# Ranking nanobody variants against Putative VP5

Target, Putative VP5: MKYGIYAIFDAVSGVFTAPTIDLADSAAARNFRKMCADAGSMVNFAPADFAIYRIGDFDVETGAITPLSPVMCVLRGSDVKGDENV

Starting nanobody, numbered sequentially along its chain: QVQLVESGGGLVQPGGSLRLSCAASGFGFIYPNLRFLGWFRQAPGQGLEAVAAIRVKPGRTYYADSVKGRFTISRDNSKNTLYLQMNSLRAEDTAVYYCAALAKSLSGSYGFEGYWGQGTLVTVSS

A model of the two together, with the target as the first chain:
């Protein structure tokens, strides 16, 4: 069984956040949308500065990490709308 | 530990001004990881609303549409203090105002960790 390894890229600072494991790209994208759209989140002020990437895979049976090259953009903050602002 | 303490809240008439302050302490070794400082508010019976934020570097500011042109966020790095200057206050600005910080973190959700103050009440009423 393989999980995705995800990290958020901050285009302003030019670096990725510490990686997080999630079940699938769809789950990671959902969590990132919530972060961008949540009026209680500072990321909501500047969603266009961020994007979530899949950077690799984690095999829960072997502990193997397989990097993606290149890393794959899952969702850009610029493509997310904050529903509470509309 | 990390602490954010708001002050400067109170009662003010419509059209008046207030300046909120947020004193930060205990940020020592997390300071290089600090990404945003900001103000949130919660009116009675309402959800939390983002009001204003500032990036620690390069100092870019962000405002909710409802406060643009009236509120100004700023900070004094030498005093570890965040400010919110609130001008032309309206009744709908009545809320508890919270200071918040967002830092890059190894243990936080998706590599971020949030820190929050206890809040200061602002009441705009005649």
């Amino acid at each position: 069984m393989k999980y995705g390894i995800y990290a958020i890229f901050d285009a302003v600072s030019g670096v990725f956040t510490a990686p997080t494991i999630d079940l699938a790209d769809s789950a990671a994208a959902r969590n990132f949308r919530k972060m961008c759209a949540d009026a209680g989140s500072m990321v909501n002020f500047a969603p266009a500065d961020f994007a979530i990437y899949r950077i690799g895979d984690f095999d829960v049976e072997t502990g193997a990490i397989t990097p993606l090259s290149p890393v794959m953009c899952v969702l850009r903050g610029s493509d997310v709308k904050g529903d509470e602002n509309v | 530990q990390v602490q954010l303490v708001e002050s400067g809240g109170g009662l003010v008439q419509p059209g008046g001004s207030l300046r909120l302050s947020c004193a930060a302490s205990g940020f020592g070794f997390i300071y290089p990881n600090l990404r945003f400082l900001g103000w949130f508010r919660q009116a009675p019976g309402q959800g939390l609303e983002a009001v204003a934020a500032i990036r620690v570097k390069p100092g870019r500011t962000y405002y909710a549409d409802s406060v643009k042109g009236r509120f100004t966020i700023s900070r004094d790095n030498s005093k570890n203090t965040l400010y919110l200057q609130m001008n032309s206050l309206r009744a709908e600005d009545t809320a508890v105002y919270y200071c918040a910080a967002l830092a890059k973190s190894l243990s936080g959700s998706y590599g971020f960790e949030g820190y929050w103050g206890q809040g200061t009440l602002v009441t705009v009423s005649s």

All structures and binding outcomes here are computed predictions, and none is measured in an assay.

## 1. Pro58 to Asn

The starting design is the first reference. Its Pro58, in CDR2, only grazes target Val12. The Asn mutant will presumably bind more strongly, and it becomes the reference.

Asn58 is just as peripheral, but binder Lys57 now meets Val12, while binder Tyr62 and Leu102 lose their links to target Asp49 and Met42, respectively. Removing proline's rigid ring may let the loop settle differently.

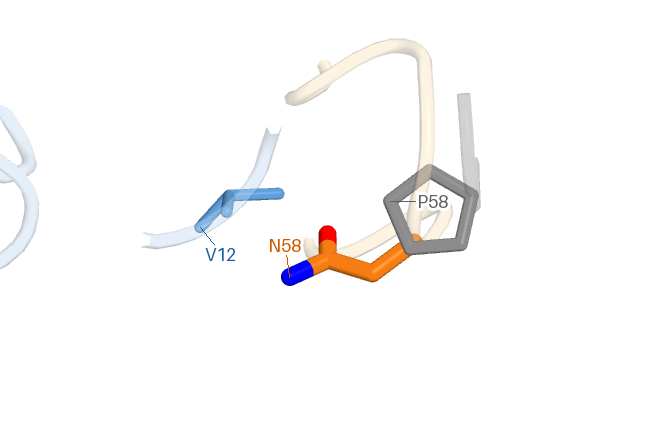
Pro58 to Asn, with the old side chain in gray, the new one in orange and target Val12 in blue. These views use one predicted model apiece and draw its polar contacts as dashes; the description keeps to bonds found in a majority of the models.

## 2. Gly114 to Thr

Gly114, in the binder's CDR3, makes no lasting contact with the target. The Thr mutant gains predicted affinity and is carried forward.

Thr114 makes no lasting contact either, so the contacts do not explain the gain. Threonine allows fewer backbone shapes than glycine and might steady the loop.

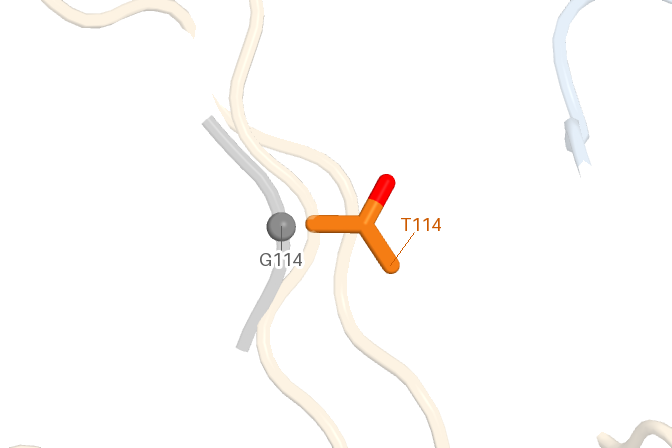
Gly114 to Thr, with no target residue near enough to draw.

## 3. Lys104 to Asp

Lys104 of CDR3 rests against target Val15 and Thr17. The Asp mutant is a keeper: it is predicted to bind better and becomes the reference.

Asp104 has no steady partner on the target, and binder Arg35 loses its contact with target Ser13. These losses do not account for the improvement, which may come indirectly from the reversed charge.

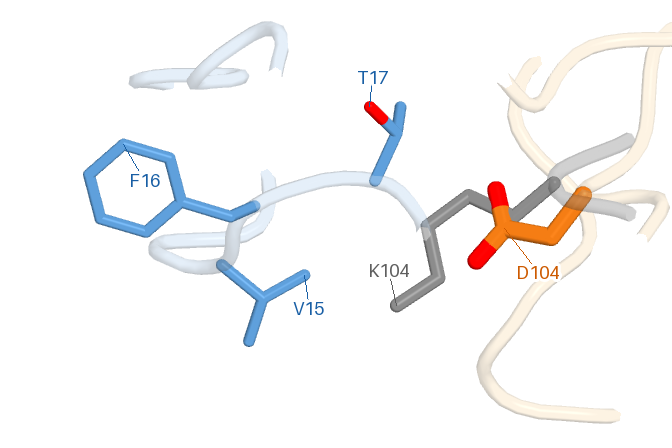
Lys104 to Asp, beside target Val15, Phe16 and Thr17.

## 4. Arg55 to Thr

Arg55 of CDR2 forms salt bridges with target Asp10 and Asp49, lies against Val12 and hydrogen-bonds to Ser13. The Thr mutant is flagged for a large fall in predicted affinity, so Arg55 stays.

Thr55 merely brushes Val12. Binder Arg60 and Tyr62 take up Asp49, and binder Lys57 bonds to the Ser13 backbone, but these links apparently cannot replace a long, positive side chain reaching both aspartates.

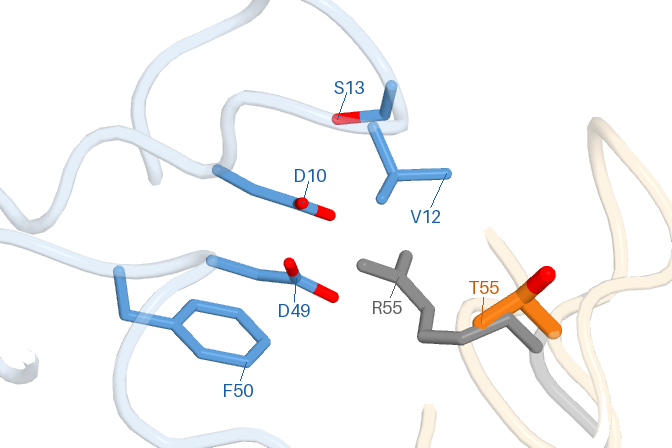
Arg55 to Thr, among target Asp10, Val12, Ser13, Asp49 and Phe50.

## 5. Tyr62 to Asn

Tyr62 of CDR2 leans on target Phe45 and Ala46. Relative to the reference, Asn leaves the modelled association about the same and is not adopted.

The pose shifts, with Asn62 still touching Phe45 and now hydrogen-bonding to target Asp49. Among other rearrangements, binder Lys57 bonds to the backbone of target Ser13, while binder Arg35 loses its salt bridge to target Asp10. The gains and losses may cancel.

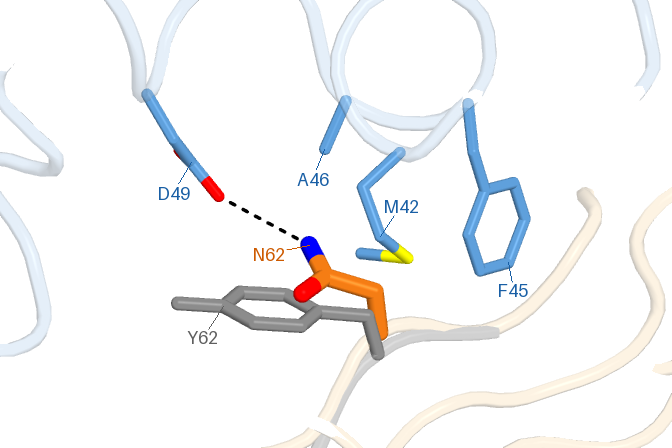
Tyr62 to Asn, with the old binder laid onto the new pose, near target Met42, Phe45, Ala46 and Asp49.

## 6. Ala101 to Trp

Ala101 of CDR3 is in faint contact with target Met42. The Trp mutant is expected to bind more weakly than the reference and is set aside.

The large indole makes no more contact with Met42 than alanine does. The contacts offer no clear cause, though the extra bulk may crowd the binder's own loops.

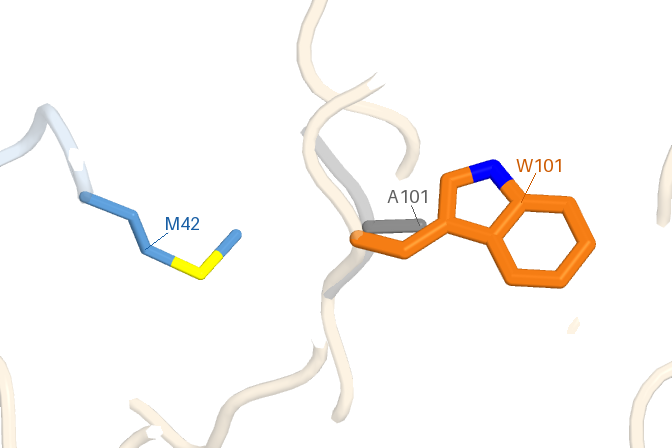
Ala101 to Trp, next to target Met42.

## 7. Leu37 to Glu

Leu37 of CDR1 also just skims target Met42. The Glu mutant keeps its predicted affinity, and the reference stands.

Glu37 has the same marginal contact. This side chain probably contributes too little to the interface for the added charge to matter.

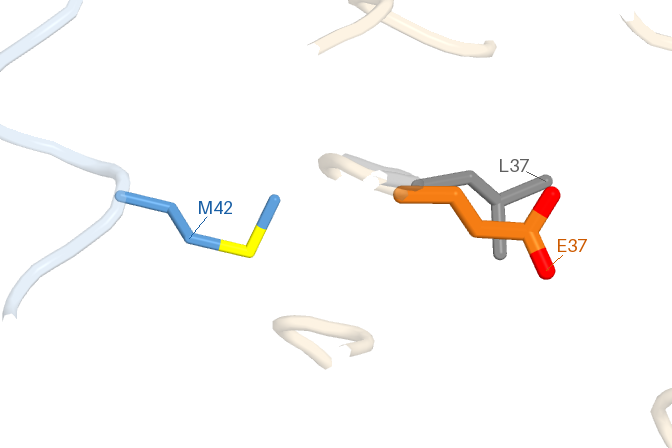
Leu37 to Glu, near target Met42.

## 8. Tyr110 to His

Tyr110 of CDR3 lies against target Ile8, Thr20, Asn31 and Ile52. It hydrogen-bonds to Asp22 and Asn31 and, through its backbone, to Thr17. The His mutant brings no predicted gain or loss, so Tyr remains.

His110 retains only a contact with Asn31. Tyrosine's extensive network therefore seems to contribute less than its appearance suggests.

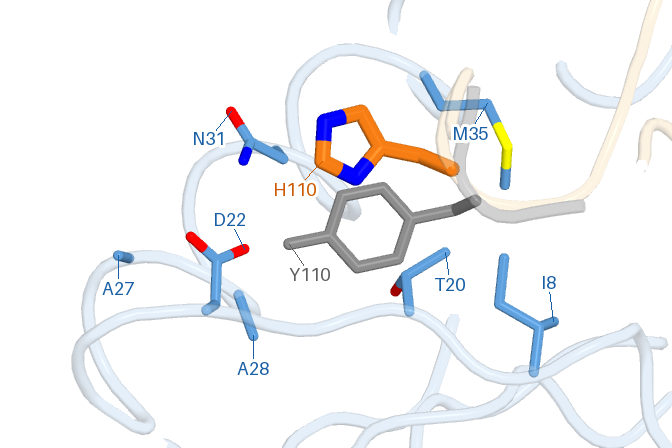
Tyr110 to His, with target residues including Ile8, Thr20, Asp22 and Asn31.

## 9. Arg55 to Phe

This replacement puts an aromatic ring where binder Arg55 bridges target Asp10 and Asp49. Predicted affinity is sharply down, and the mutant is rejected.

Phe55 touches target Val12, Asp49 and Phe50 but cannot form salt bridges. Since both a small polar residue and a large nonpolar one fare badly, the likely requirement is arginine's charge and hydrogen bonding.

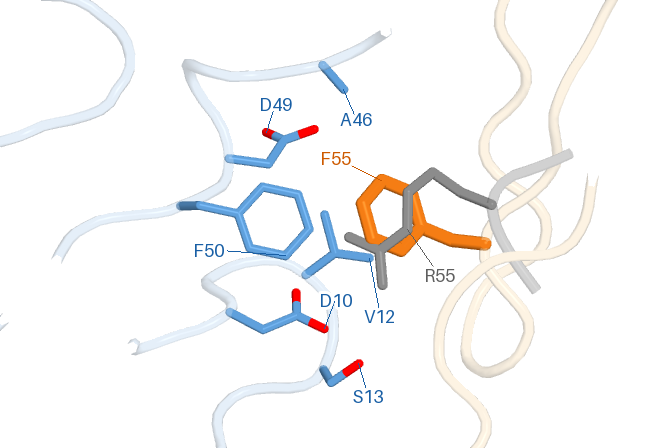
Arg55 to Phe, with target residues including Asp10, Val12, Asp49 and Phe50.

## 10. Tyr110 to Asn

Binder Tyr110, whose partners include target Ile8, Asp22 and Asn31, gives way to a small amide. Relative to the reference, the computed association is essentially unaltered, and Tyr stays.

Asn110 touches target Ile8 and Met35 without the former hydrogen bonds, and binder Phe40 picks up target Ser41. An aromatic ring appears to be optional at position 110.

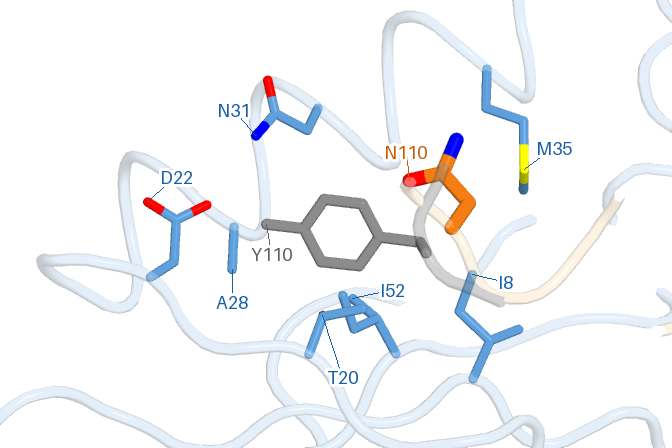
Tyr110 to Asn, with target residues including Ile8, Asp22, Asn31 and Met35.

## 11. Gly111 to His

Gly111 of CDR3 lies just within reach of target Thr17, Ala18 and Thr20. The His mutant is expected to bind more strongly than the reference and takes its place.

His111 fits against target Ala7, Ile8, Thr17, Pro19 and Thr20, with hydrogen bonds to both threonines and the Ala18 backbone. Binder Tyr110 gives up its links to target Ile8, Thr17 and Asp22. The imidazole probably suits this partly polar patch because it offers both a flat surface and hydrogen-bonding nitrogens.

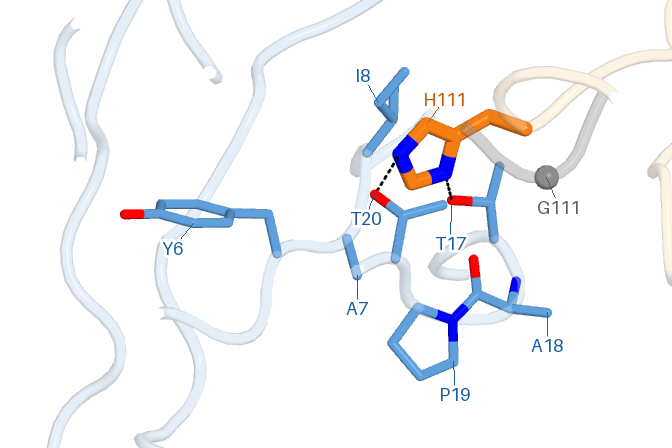
Gly111 to His, with target residues including Ala7, Ile8, Thr17, Ala18, Pro19 and Thr20.

## 12. Arg35 to Asp

Arg35 of CDR1 lies against target Asp10 and forms a salt bridge with it. The Asp mutant is one to drop, with far weaker predicted binding.

Asp35 puts a negative charge beside Asp10, probably turning attraction into repulsion. Binder His111 also loses part of its hold, including target Ala7 and Ile8, and new contacts from binder Tyr110 do not appear to compensate.

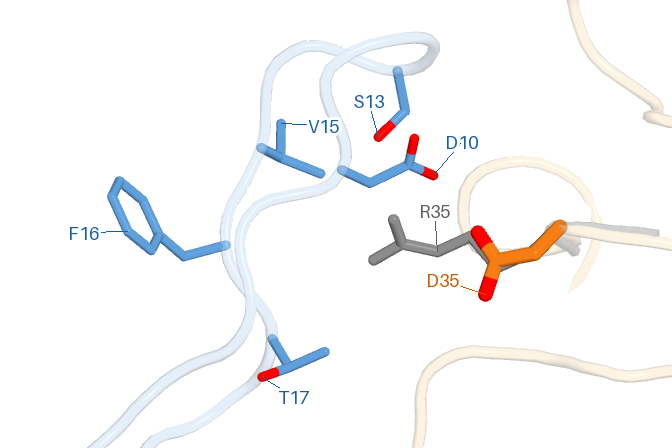
Arg35 to Asp, near target Asp10, Ser13, Val15, Phe16 and Thr17.

## 13. Tyr110 to Gly

In the current reference, Tyr110 rests only on target Asn31, and Gly removes its side chain altogether. Predicted affinity reads flat, so the reference is unchanged.

Gly110 just brushes target Thr20, and binder His111 loses contact with target Pro19. That even this is tolerated suggests the tyrosine carries little of the interface.

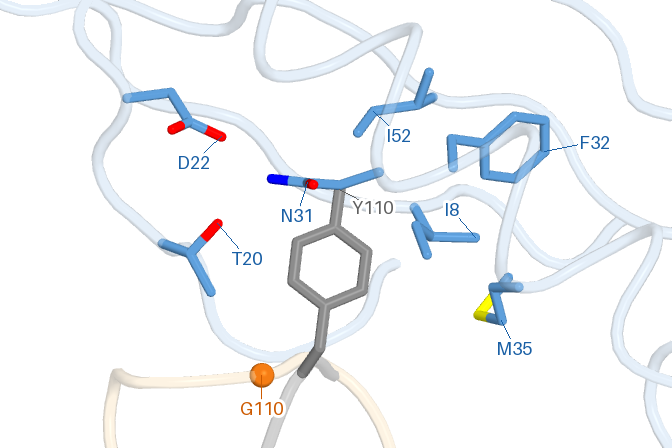
Tyr110 to Gly, with target residues including Thr20, Asp22 and Asn31.

## 14. Tyr110 to Asn, beside His111

Asn again replaces binder Tyr110, which now has His111 as its neighbor and touches only target Asn31. Relative to the reference, the modelled association is much the same, and the replacement is not kept.

Like glycine, Asn110 grazes target Thr20, while His111 lets go of target Pro19. Position 110 seems permissive with either neighbor.

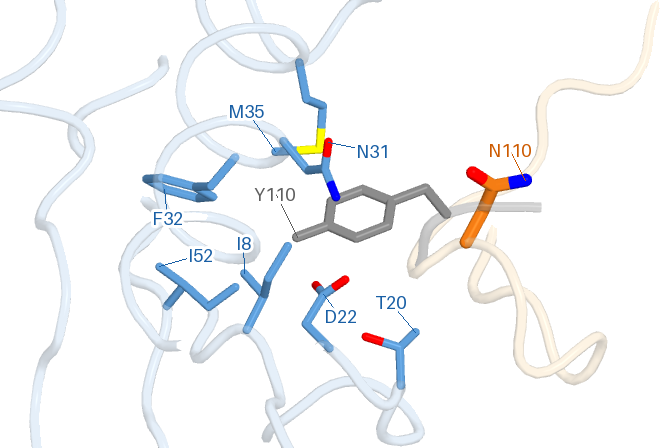
Tyr110 to Asn, with target residues including Ile8, Thr20 and Asn31.

## 15. Phe36 to Glu

Phe36 of CDR1 nestles among target Met42, Val43, Ala46 and Phe50. The Glu mutant will presumably bind far more weakly than the reference and is discarded.

Glu36 keeps only Met42. Binder Ala53 and His111 also lose contacts, although binder Arg60 and Tyr62 gain bonds to target Asp49. A charged carboxylate is probably a poor substitute for a ring in this hydrophobic patch.

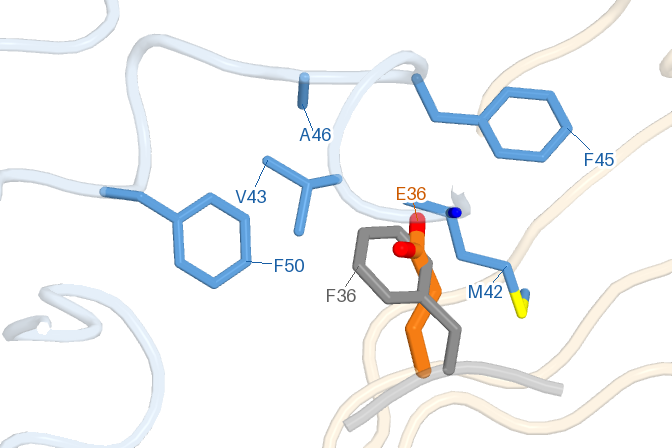
Phe36 to Glu, among target Met42, Val43, Phe45, Ala46 and Phe50.

## 16. Phe36 to Trp

A larger aromatic residue now takes the place of binder Phe36 against target Met42, Val43, Ala46 and Phe50. The Trp mutant loses a great deal of predicted affinity, so Phe stays.

Trp36 touches Met42, Ala46 and target Phe45 but misses Val43 and Phe50. Taken with the Glu mutant, this suggests that the site needs a particular shape as well as nonpolar character.

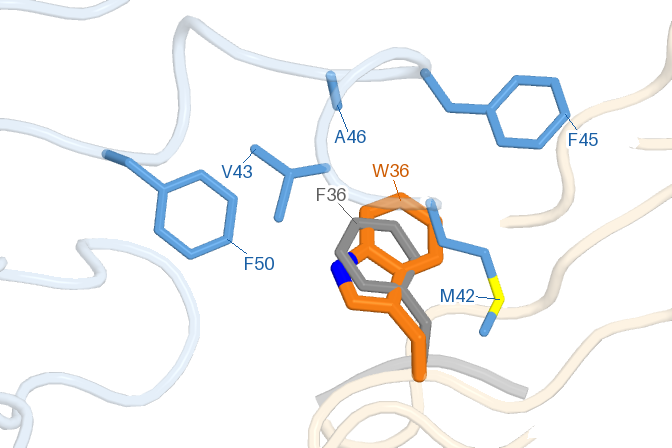
Phe36 to Trp, among target Met42, Val43, Phe45, Ala46 and Phe50.

## 17. Gly38 to Tyr

Gly38 of CDR1 makes only glancing contact with target Met42. The Tyr mutant is dropped, as it is predicted to bind far worse.

Tyr38 meets target Met42 and Phe45 and hydrogen-bonds to the Met42 backbone. Other contacts appear too, but binder Phe36 loses target Met42 and Val43, and binder Ala53 loses Met42. Glycine probably leaves room for a close fit that the new ring disrupts.

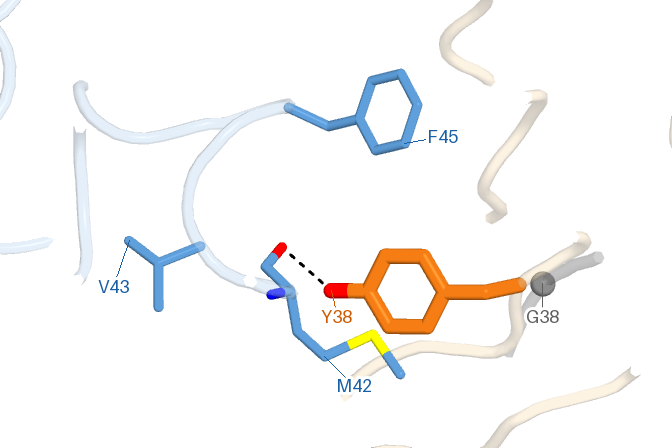
Gly38 to Tyr, beside target Met42, Val43 and Phe45.

## 18. Ser105 to Thr

Ser105 of CDR3 scarcely reaches target Ala18. Computed affinity stays level with Thr, and Ser is retained.

Thr105 has no persistent target contact, so its added methyl group likely has nothing to engage.

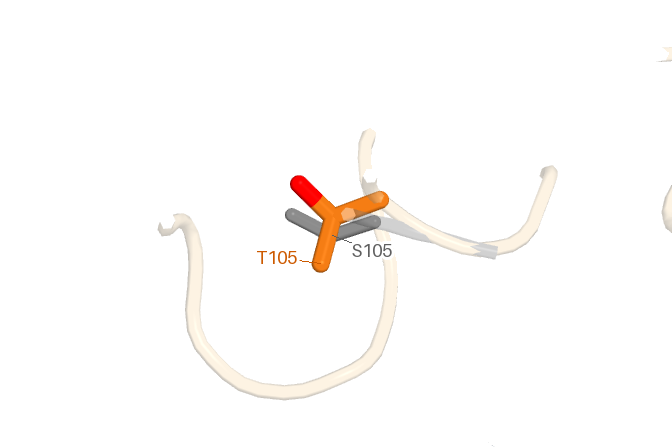
Ser105 to Thr, with no target residue near enough to draw.

## 19. Arg35 to Asn

A neutral amide replaces binder Arg35, which is salt-bridged to target Asp10. Relative to the reference, Asn weakens the predicted association, and Arg stays.

Asn35 hydrogen-bonds to Asp10, while binder Phe36 loses target Val43 and binder His111 loses target Ala7 and Ile8. The penalty is smaller than with Asp, consistent with a site that prefers a positive partner to a neutral one, and a neutral one to a negative one.

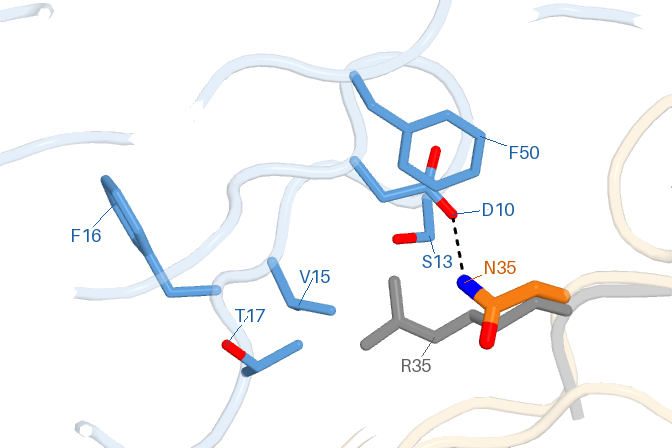
Arg35 to Asn, with target residues including Asp10, Ser13 and Phe50.

## What this target wants from a binder

The best design of the series is mutant 11, which combines Pro58 to Asn, Gly114 to Thr, Lys104 to Asp and Gly111 to His. It is predicted to bind far better than the start, and its interface is modelled with confidence.

Final sequence: QVQLVESGGGLVQPGGSLRLSCAASGFGFIYPNLRFLGWFRQAPGQGLEAVAAIRVKNGRTYYADSVKGRFTISRDNSKNTLYLQMNSLRAEDTAVYYCAALADSLSGSYHFETYWGQGTLVTVSS

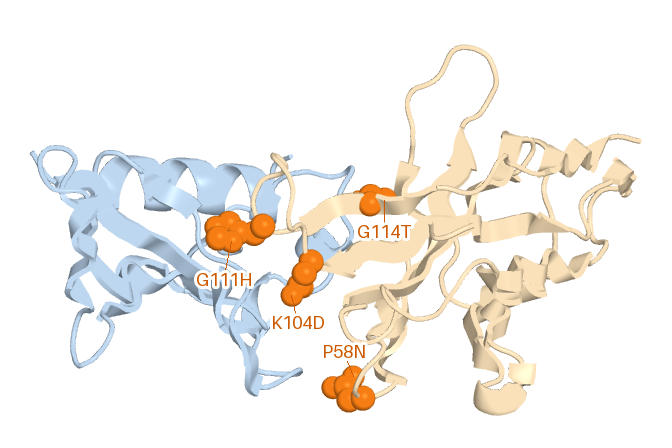
The final complex, with the target in pale blue, the binder in pale orange and side chains that differ from the start as orange spheres.

The predictions favor long, positive side chains facing the target's aspartates: binder Arg35 for Asp10, and binder Arg55 for both Asp10 and Asp49. At the target's hydrophobic patch of Met42, Val43, Phe45, Ala46 and Phe50, they favor Phe at binder position 36 and the space left by Gly38. Binder Phe40, Ala50, Ala53 and Phe112 also line this patch, though no mutant tests them.

Along target Thr17 to Thr20, the predictions favor binder His111, a ring that also makes hydrogen bonds. Binder Asn58, Asp104 and Thr114 each help with little or no direct contact, for reasons that remain uncertain. Binder positions 37, 62, 105 and 110 tolerate the replacements tried without benefiting from them.

The changes to avoid, as modelled, are removing either arginine, putting charge or a larger ring at position 36, and adding bulk at positions 38 or 101.